# Nanobody replacements against a Gilvimarinus universal stress protein

Target, a universal stress protein from unclassified Gilvimarinus (possibly one domain of it): MAGHQKILVALSLGKDDHGALLLKKALELVPAQNIHIVHIEEHPVTGLGDMTGRNHAANEAHIRQQIFPDLSALASHNQIPLDNLHIAFGDPAIEIHATVQKLGCDLLIIGHHNESRFTSLFHTTARDIVNEAATDTLVIRLP

Starting nanobody, numbered sequentially rather than by an antibody scheme: QVQLQESGGGLVQPGGSLRLSCAASGTGFKLLYAGWYRQAPGKERELVASINGDGSTKYAESVEGRFTISRDNVKNTLYLQMNSLKPEDTAMYYCRDIVLDSWGQGTQVTVSS

A model of the two together, with the target as the first chain:
């Protein structure tokens, strides 16, 4: 079996089981301690004065606090350490690539919906992630 | 933004005890997912103990049974009780808010006879 040792799973938190499916695939490959999770929050909503770095930081802190319990619950259910959880803000392709490089991951796992071209033929984000990948990428078809 | 300040480090004899404190300041923020980390000279920073939102804790194997992490939600303060200290516990100890990925400046613990 190929020796991937550090896997990054890029997922969205929601009411569906998509994150859990991605983590199940990762757990088939490596132990939970070798799995990292990143959630990308695109273009965080800022209040007045988003041209200052302080308002961006405060809004990001608030969003992190809103998101982290759900991310932590998903991770704990799969026995993934809290240290392996990451939240980043910005363009998903850019931020996922930066996270892969920062952590030294040798496999990236992302999901792809098999939806019609009226809703999304390929999510632009998924194509951008694959095109910019600096490591092996596994794309999991989601229901 | 939260600011974290560690205190309670110092010089202690082997077998001694220290209690580290990490005070978090910042409006409306709480240390719900937090941990203590340490870094000895020439080594990588390592997790010592963590506590999550429901109060469950995790410890590095090297400190099992000797260290206790706790949190005071009213004072917004994280603690590390360190008992039966050994020379290999000598390190700079850091507090981290895991949610915000914020670190304190560190407090030195030195265990020597």
């Amino acid at each position: 079996m190929a020796g991937h040792q550090k896997i990054l799973v890029a997922l969205s938190l929601g009411k569906d089981d998509h994150g859990a499916l991605l983590l199940k695939k990762a757990l088939e490959l490596v132990p939970a301690q070798n799995i990292h999770i990143v959630h990308i929050e695109e273009h965080p909503v800022t209040g007045l004065g988003d041209m200052t770095g302080r308002n961006h930081a405060a809004n990001e802190a608030h969003i992190r606090q809103q998101i982290f319990p759900d991310l932590s619950a998903l991770a704990s259910h799969n026995q993934i350490p809290l240290d392996n959880l990451h939240i980043a803000f910005g363009d998903p392709a850019i931020e996922i690539h930066a996270t892969v490089q920062k952590l030294g991951c040798d496999l990236l796992i992302i999901g792809h919906h098999n939806e019609s071209r009226f809703t999304s033929l390929f999510h632009t984000t998924a194509r951008d992630i694959v095109n910019e990948a600096a490591t092996d990428t596994l794309v999991i078809r989601l229901p | 933004q939260v600011q974290l300040q560690e205190s309670g480090g110092g010089l202690v004899q082997p077998g001694g005890s220290l209690r580290l404190s990490c005070a978090a300041s910042g409006t409306g923020f709480k240390l719900l997912y937090a941990g203590w980390y340490r870094q000895a000279p020439g080594k990588e920073r390592e997790l010592v103990a963590s506590i999550n939102g429901d109060g469950s804790t995790k410890y590095a194997e090297s400190v099992e049974g000797r260290f206790t992490i706790s949190r005071d939600n009213v004072k917004n303060t994280l603690y590390l009780q360190m008992n039966s200290l050994k020379p290999e516990d000598t390190a700079m100890y850091y507090c981290r808010d895991i949610v915000l990925d914020s670190w304190g400046q560190g407090t030195q613990v030195t265990v020597s006879s």

All structures and outcomes here were computed, and none was measured.

## 1. K30R and V99E

The starting nanobody, the first template, had no reliable pose, so neither K30 in its CDR1 nor V99 in its CDR3 had known contacts. With K30R and V99E, predicted binding was weaker. The mutant also lacked a dependable pose, leaving no structural explanation.

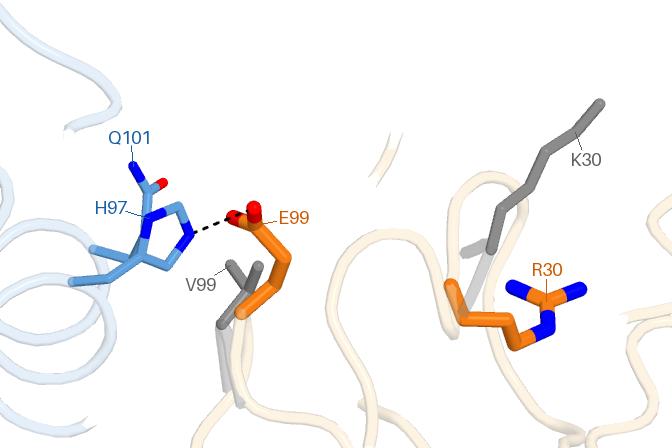
V99E and K30R near target H97 and Q101, with the old binder overlaid on the new pose (old side chains gray, new ones orange, target residues blue). In every panel, a dashed line is a polar contact in that particular model; the text follows the consensus of the predictions, so the two can differ.

## 2. Y33R

Y33R exchanged a CDR1 aromatic ring, with no assignable partner, for a flexible cation. The mutant underperformed in silico. Its placement remained uncertain, so contacts could not show why.

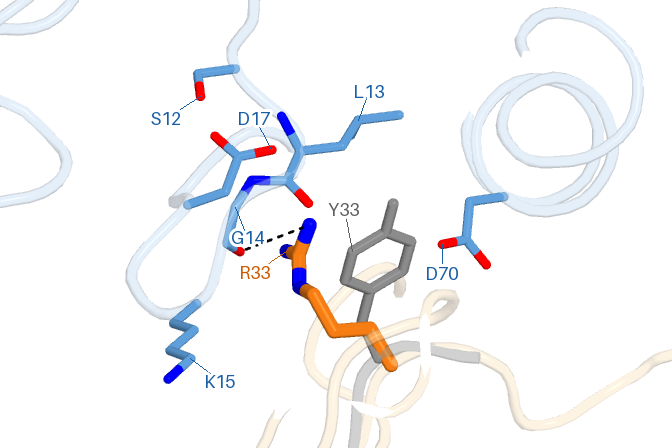
Y33R near target K15, D17 and D70, with the old binder overlaid on the new pose.

## 3. Y33K, V99N and L100N

Y33K in CDR1 came with V99N and L100N in CDR3, at positions whose partners were still unknown. Predicted affinity decreased. No credible pose emerged, and although losing so much nonpolar surface may have mattered, the replacements could not be judged separately.

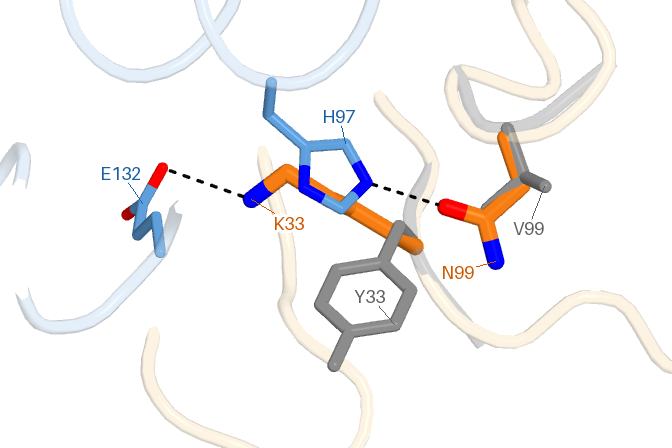
Y33K and V99N near target H97 and E132, with the old binder overlaid on the new pose.

## 4. V99W

V99W put the largest aromatic side chain in place of the small CDR3 valine, which had no established contacts. This was predicted to impair binding. The extra hydrophobic surface did not settle the nanobody on any site.

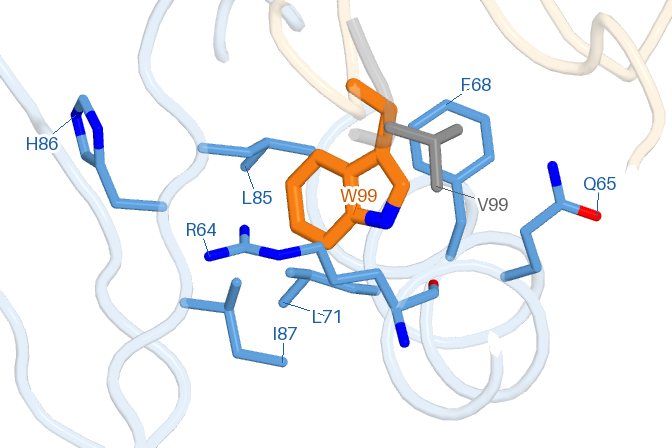
V99W with target residues including R64, Q65 and F68.

## 5. V99Y

V99Y gave the same unplaced valine position a smaller ring bearing a hydroxyl. It came out behind in the prediction, again without a trustworthy pose. Together with tryptophan, this suggested that aromatic bulk at 99 did not suit the starting template, which stayed in place.

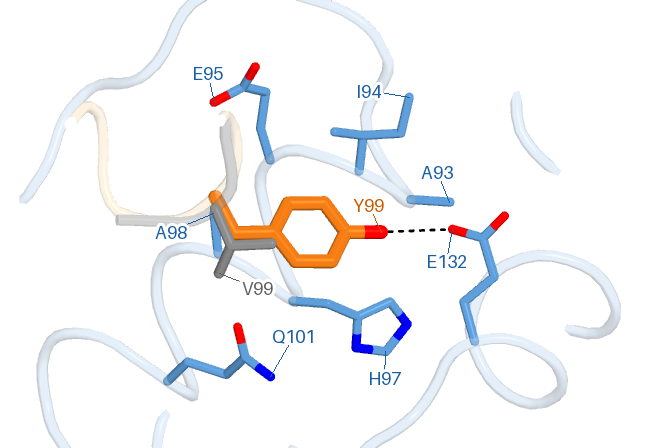
V99Y near target E95, H97 and Q101, with the old binder overlaid on the new pose.

## 6. N52E

N52E lengthened a CDR2 side chain that had no known partner and gave it a negative charge. Predicted binding was stronger, and the mutant became the template.

The nanobody now had a credible pose, with E52 resting against L82 in a target loop. Leucine cannot pair with a charge, so glutamate's extra methylene may have supplied useful packing, though that contact hardly explained the whole change.

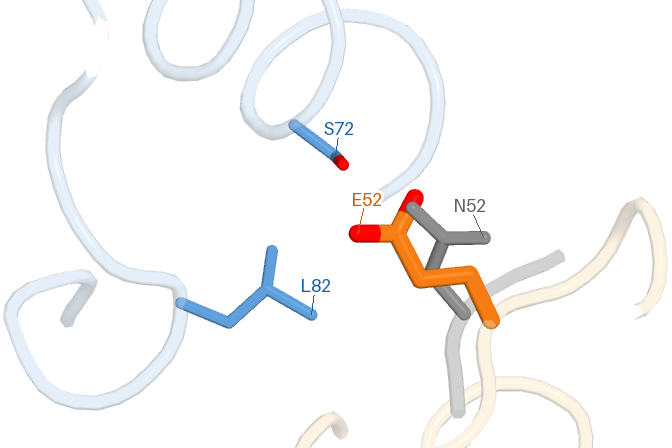
N52E with target S72 and L82.

## 7. V99P

In the new template, V99 lay against target R64, Q65 and F68, all helical residues. V99P was predicted to improve binding and was carried forward.

P99 kept only the contact with F68, so the contacts did not account for the gain. Proline's compact ring may have fitted better beside the phenylalanine, or its restricted backbone may have steadied CDR3.

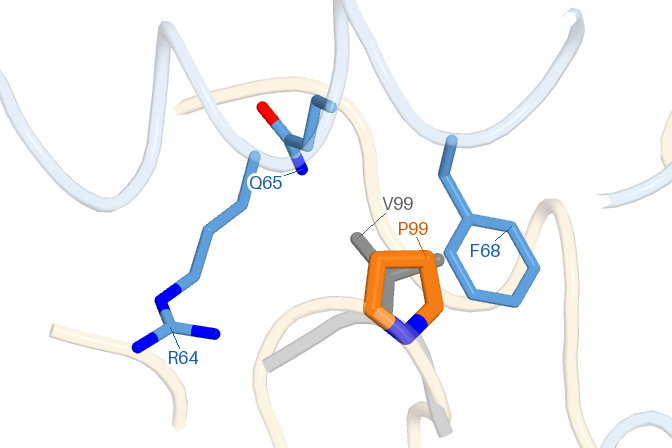
V99P with target R64, Q65 and F68.

## 8. F29H, Y33V and P99Q

This mutant combined F29H and Y33V in CDR1 with P99Q in CDR3. The backbone of F29 had hydrogen-bonded to target Q65, Y33 had covered target F68, P69 and S72, and P99 had also met F68.

Predicted affinity decreased sharply, and the pose became unreliable. Shrinking residue 33 while making 99 longer and polar could have disrupted the packing around F68, but no replacement was isolated.

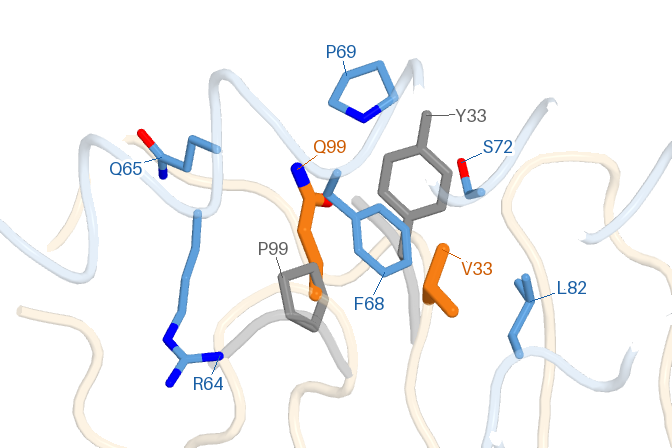
Y33V and P99Q with target residues including F68, P69 and S72.

## 9. Y33E and R96D

Y33E replaced the ring lying on target F68, P69 and S72, while R96D reversed the CDR3 charge that formed a salt bridge with target D83. The pair came out far behind in the prediction.

No dependable pose survived. Either replacement could have been responsible: glutamate is a poor cover for a largely nonpolar patch, and an aspartate facing D83 would turn attraction into repulsion.

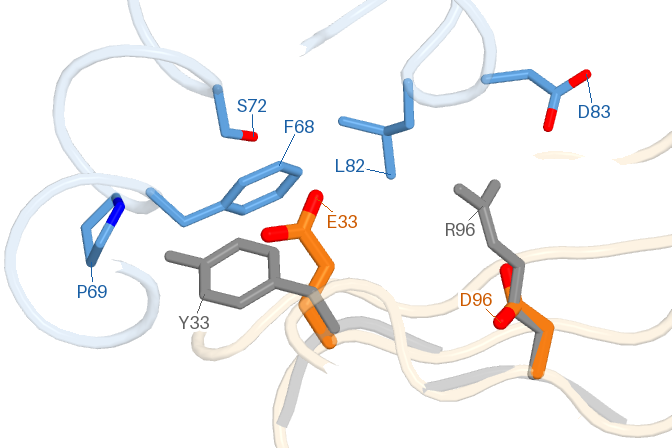
Y33E and R96D overlaid on the template's pose, with target F68, P69, S72, L82 and D83.

## 10. F29L, S50R and P99D

Here F29L accompanied S50R in CDR2 and P99D. In the template, F29 made its backbone bond to target Q65, S50 just grazed target L82, and P99 sat against target F68.

Predicted binding was much weaker, and the nanobody could no longer be placed with confidence. Putting charges beside the hydrophobic L82 and F68 was a plausible cause, since charged groups are costly to shield from water.

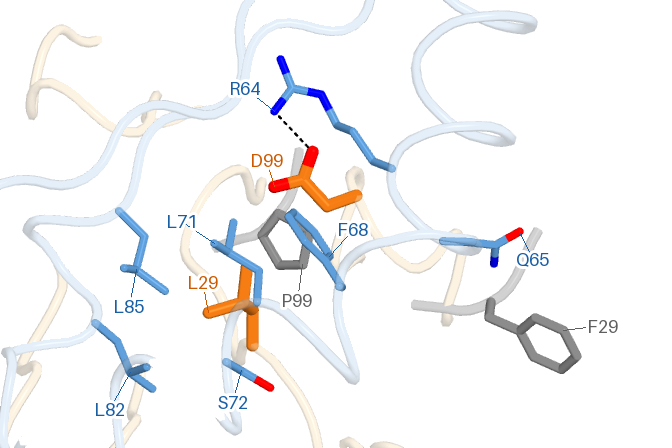
P99D and F29L with target residues including Q65, F68 and L82.

## 11. P99N and L100Y

P99N and L100Y changed adjacent CDR3 residues, the first touching target F68 and the second nestled against target A61, R64 and Q65. The mutant underperformed badly in silico.

Its pose was uncertain. Asparagine may have been a poor partner for F68, or tyrosine too large for the leucine's place against the helix.

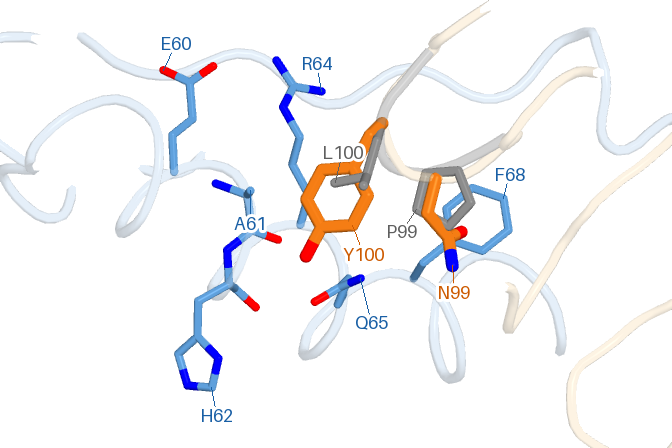
L100Y and P99N overlaid on the template's pose, with target residues including A61, R64, Q65 and F68.

## 12. F29L

F29L was now made alone, at the residue whose backbone hydrogen-bonded to target Q65. Predicted affinity was essentially unchanged, and the template was retained.

L29 only brushed Q65, so neither the ring nor that bond appeared essential. This also pointed toward S50R, P99D or both as the trouble in mutant 10.

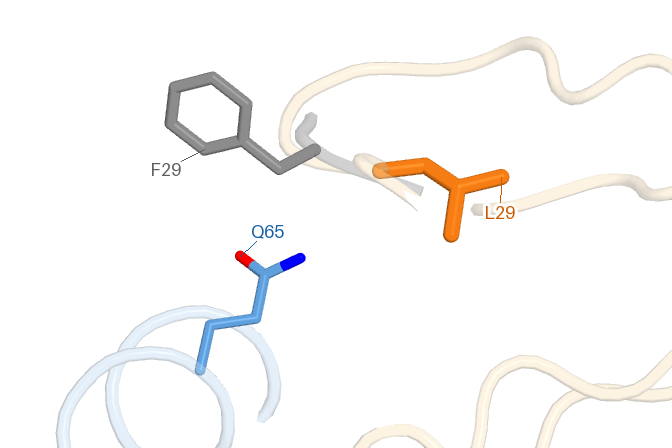
F29L with target Q65.

## 13. Y33R

Y33R was repeated on the current template, where the tyrosine spread across target F68, P69 and S72. It was predicted to impair binding severely.

The defined pose was lost through this replacement alone. Tyrosine probably offered the phenylalanine and proline a broad, flat surface that a flexible, charged arginine could not reproduce.

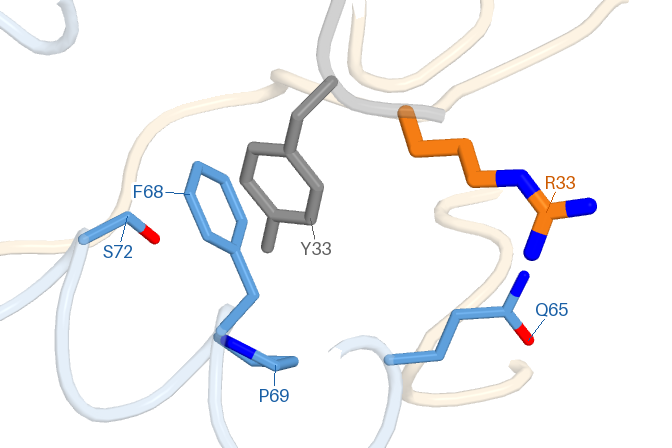
Y33R with target Q65, F68, P69 and S72.

## 14. I98Y and P99S

I98Y and P99S were made together in CDR3. I98 had touched target F68 and L82, and P99 only F68. Predicted affinity increased greatly, making this the new template.

Y98 kept both of isoleucine's partners and also reached target D83. S99 stayed against F68, while the binder's F29 now packed against Q65. The larger ring probably filled the space between the target's helix and loop better, although serine may have contributed by relaxing the backbone. Proline was evidently not required in this setting.

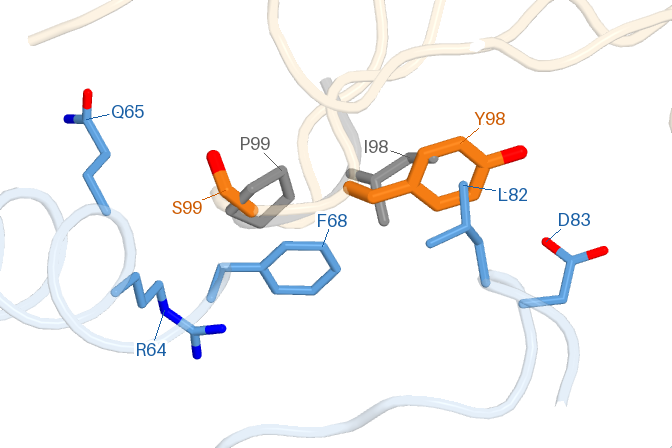
I98Y and P99S with target R64, Q65, F68, L82 and D83.

## 15. F29G and Y98L

F29G removed the side chain leaning on target Q65, and Y98L replaced the ring spanning target F68, L82 and D83. This combination came out behind in the prediction and was dropped.

G29 made no lasting contact, although the backbone of neighboring G28 picked up a hydrogen bond to Q65. L98 held F68 and L82 but lost D83. That fitted the idea that tyrosine's reach helped, though the glycine could also have been costly.

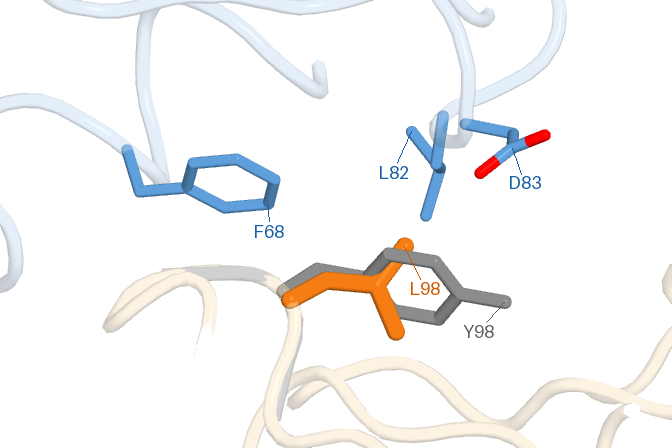
Y98L with target F68, L82 and D83.

## 16. F29H, K30S and Y98G

F29H and K30S altered CDR1 residues that touched target Q65, the lysine only lightly. Y98G deleted the side chain contacting target F68, L82 and D83. Predicted binding was far weaker.

The mutant had no convincing pose. Emptying position 98 likely removed much of the central packing and loosened CDR3, but the CDR1 replacements may have shared the blame.

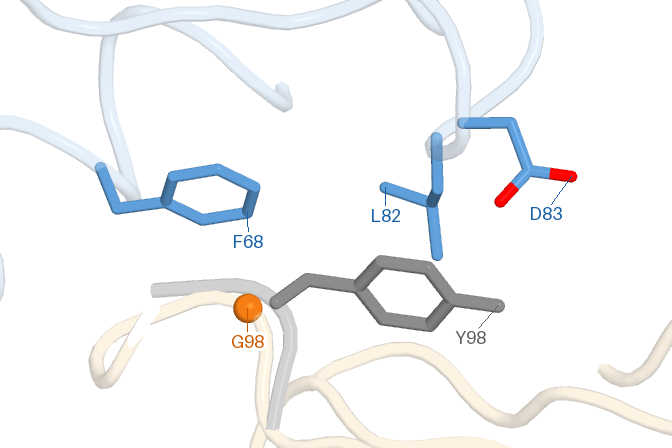
Y98G overlaid on the template's pose, with target F68, L82 and D83.

## 17. F29L, S50L and S99A

F29L, S50L and S99A were applied where F29 rested on target Q65, S50 scarcely reached target L82, and S99 met target F68. The mutant outperformed the template in silico and replaced it.

L29 now lay against target A61, L50 made fuller contact with L82, and A99 remained on F68. Leucine and alanine are natural partners for those hydrophobic residues. Since F29L alone had been neutral on an earlier template, the serine replacements were the likelier source of the gain, though neither was tested alone.

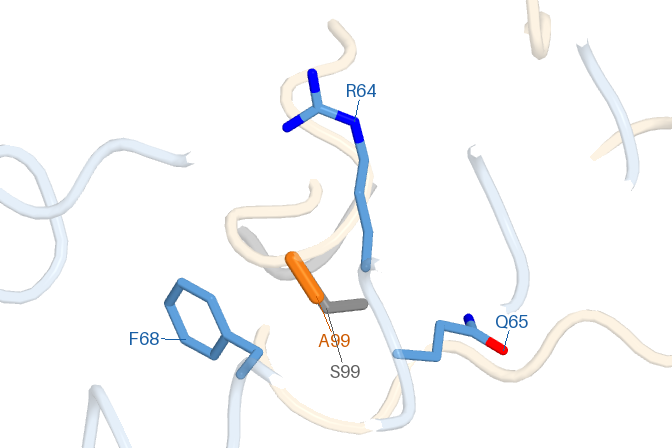
S99A with target R64, Q65 and F68.

## The resulting design and what the predictions favor

Mutant 17 was the best overall: QVQLQESGGGLVQPGGSLRLSCAASGTGLKLLYAGWYRQAPGKERELVALIEGDGSTKYAESVEGRFTISRDNVKNTLYLQMNSLKPEDTAMYYCRDYALDSWGQGTQVTVSS

It carried F29L, S50L, N52E, I98Y and V99A relative to the start, had a confidently modelled interface, and came out far ahead of the starting nanobody in the prediction.

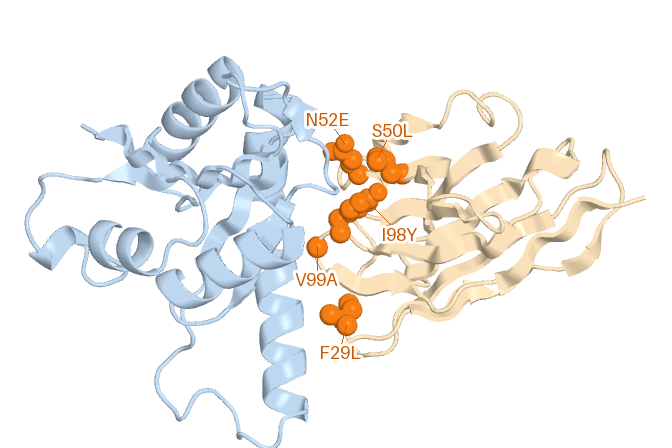
The final complex, with the target pale blue, the binder pale orange and side chains that differ from the start as orange spheres.

The predictions favor covering the target's helical F68 and loop residue L82 with aromatic and aliphatic side chains. On the binder, that means tyrosine at 33 over F68, P69 and S72, and tyrosine at 98 across F68, L82 and D83. Position 99 suits something compact, such as alanine, serine or proline. Beside L82, the models favor glutamate at 52 and probably leucine at 50.

Polar contacts complete the modelled site. Target D83 takes a salt bridge from binder R96 and a hydrogen bond from framework Y37, while target Q65 bonds to the backbone of binder K30. Binder L100 packs against target A61 and Q65, and position 29 accepts leucine or phenylalanine.

The clearest thing to avoid is arginine in place of Y33. Aromatics at 99 also fared poorly, though only before a pose was established. Evidence from combined replacements further argues against reversing the charge at 96, shrinking Y98, enlarging L100, or placing arginine at 50 or acids and amides at 99.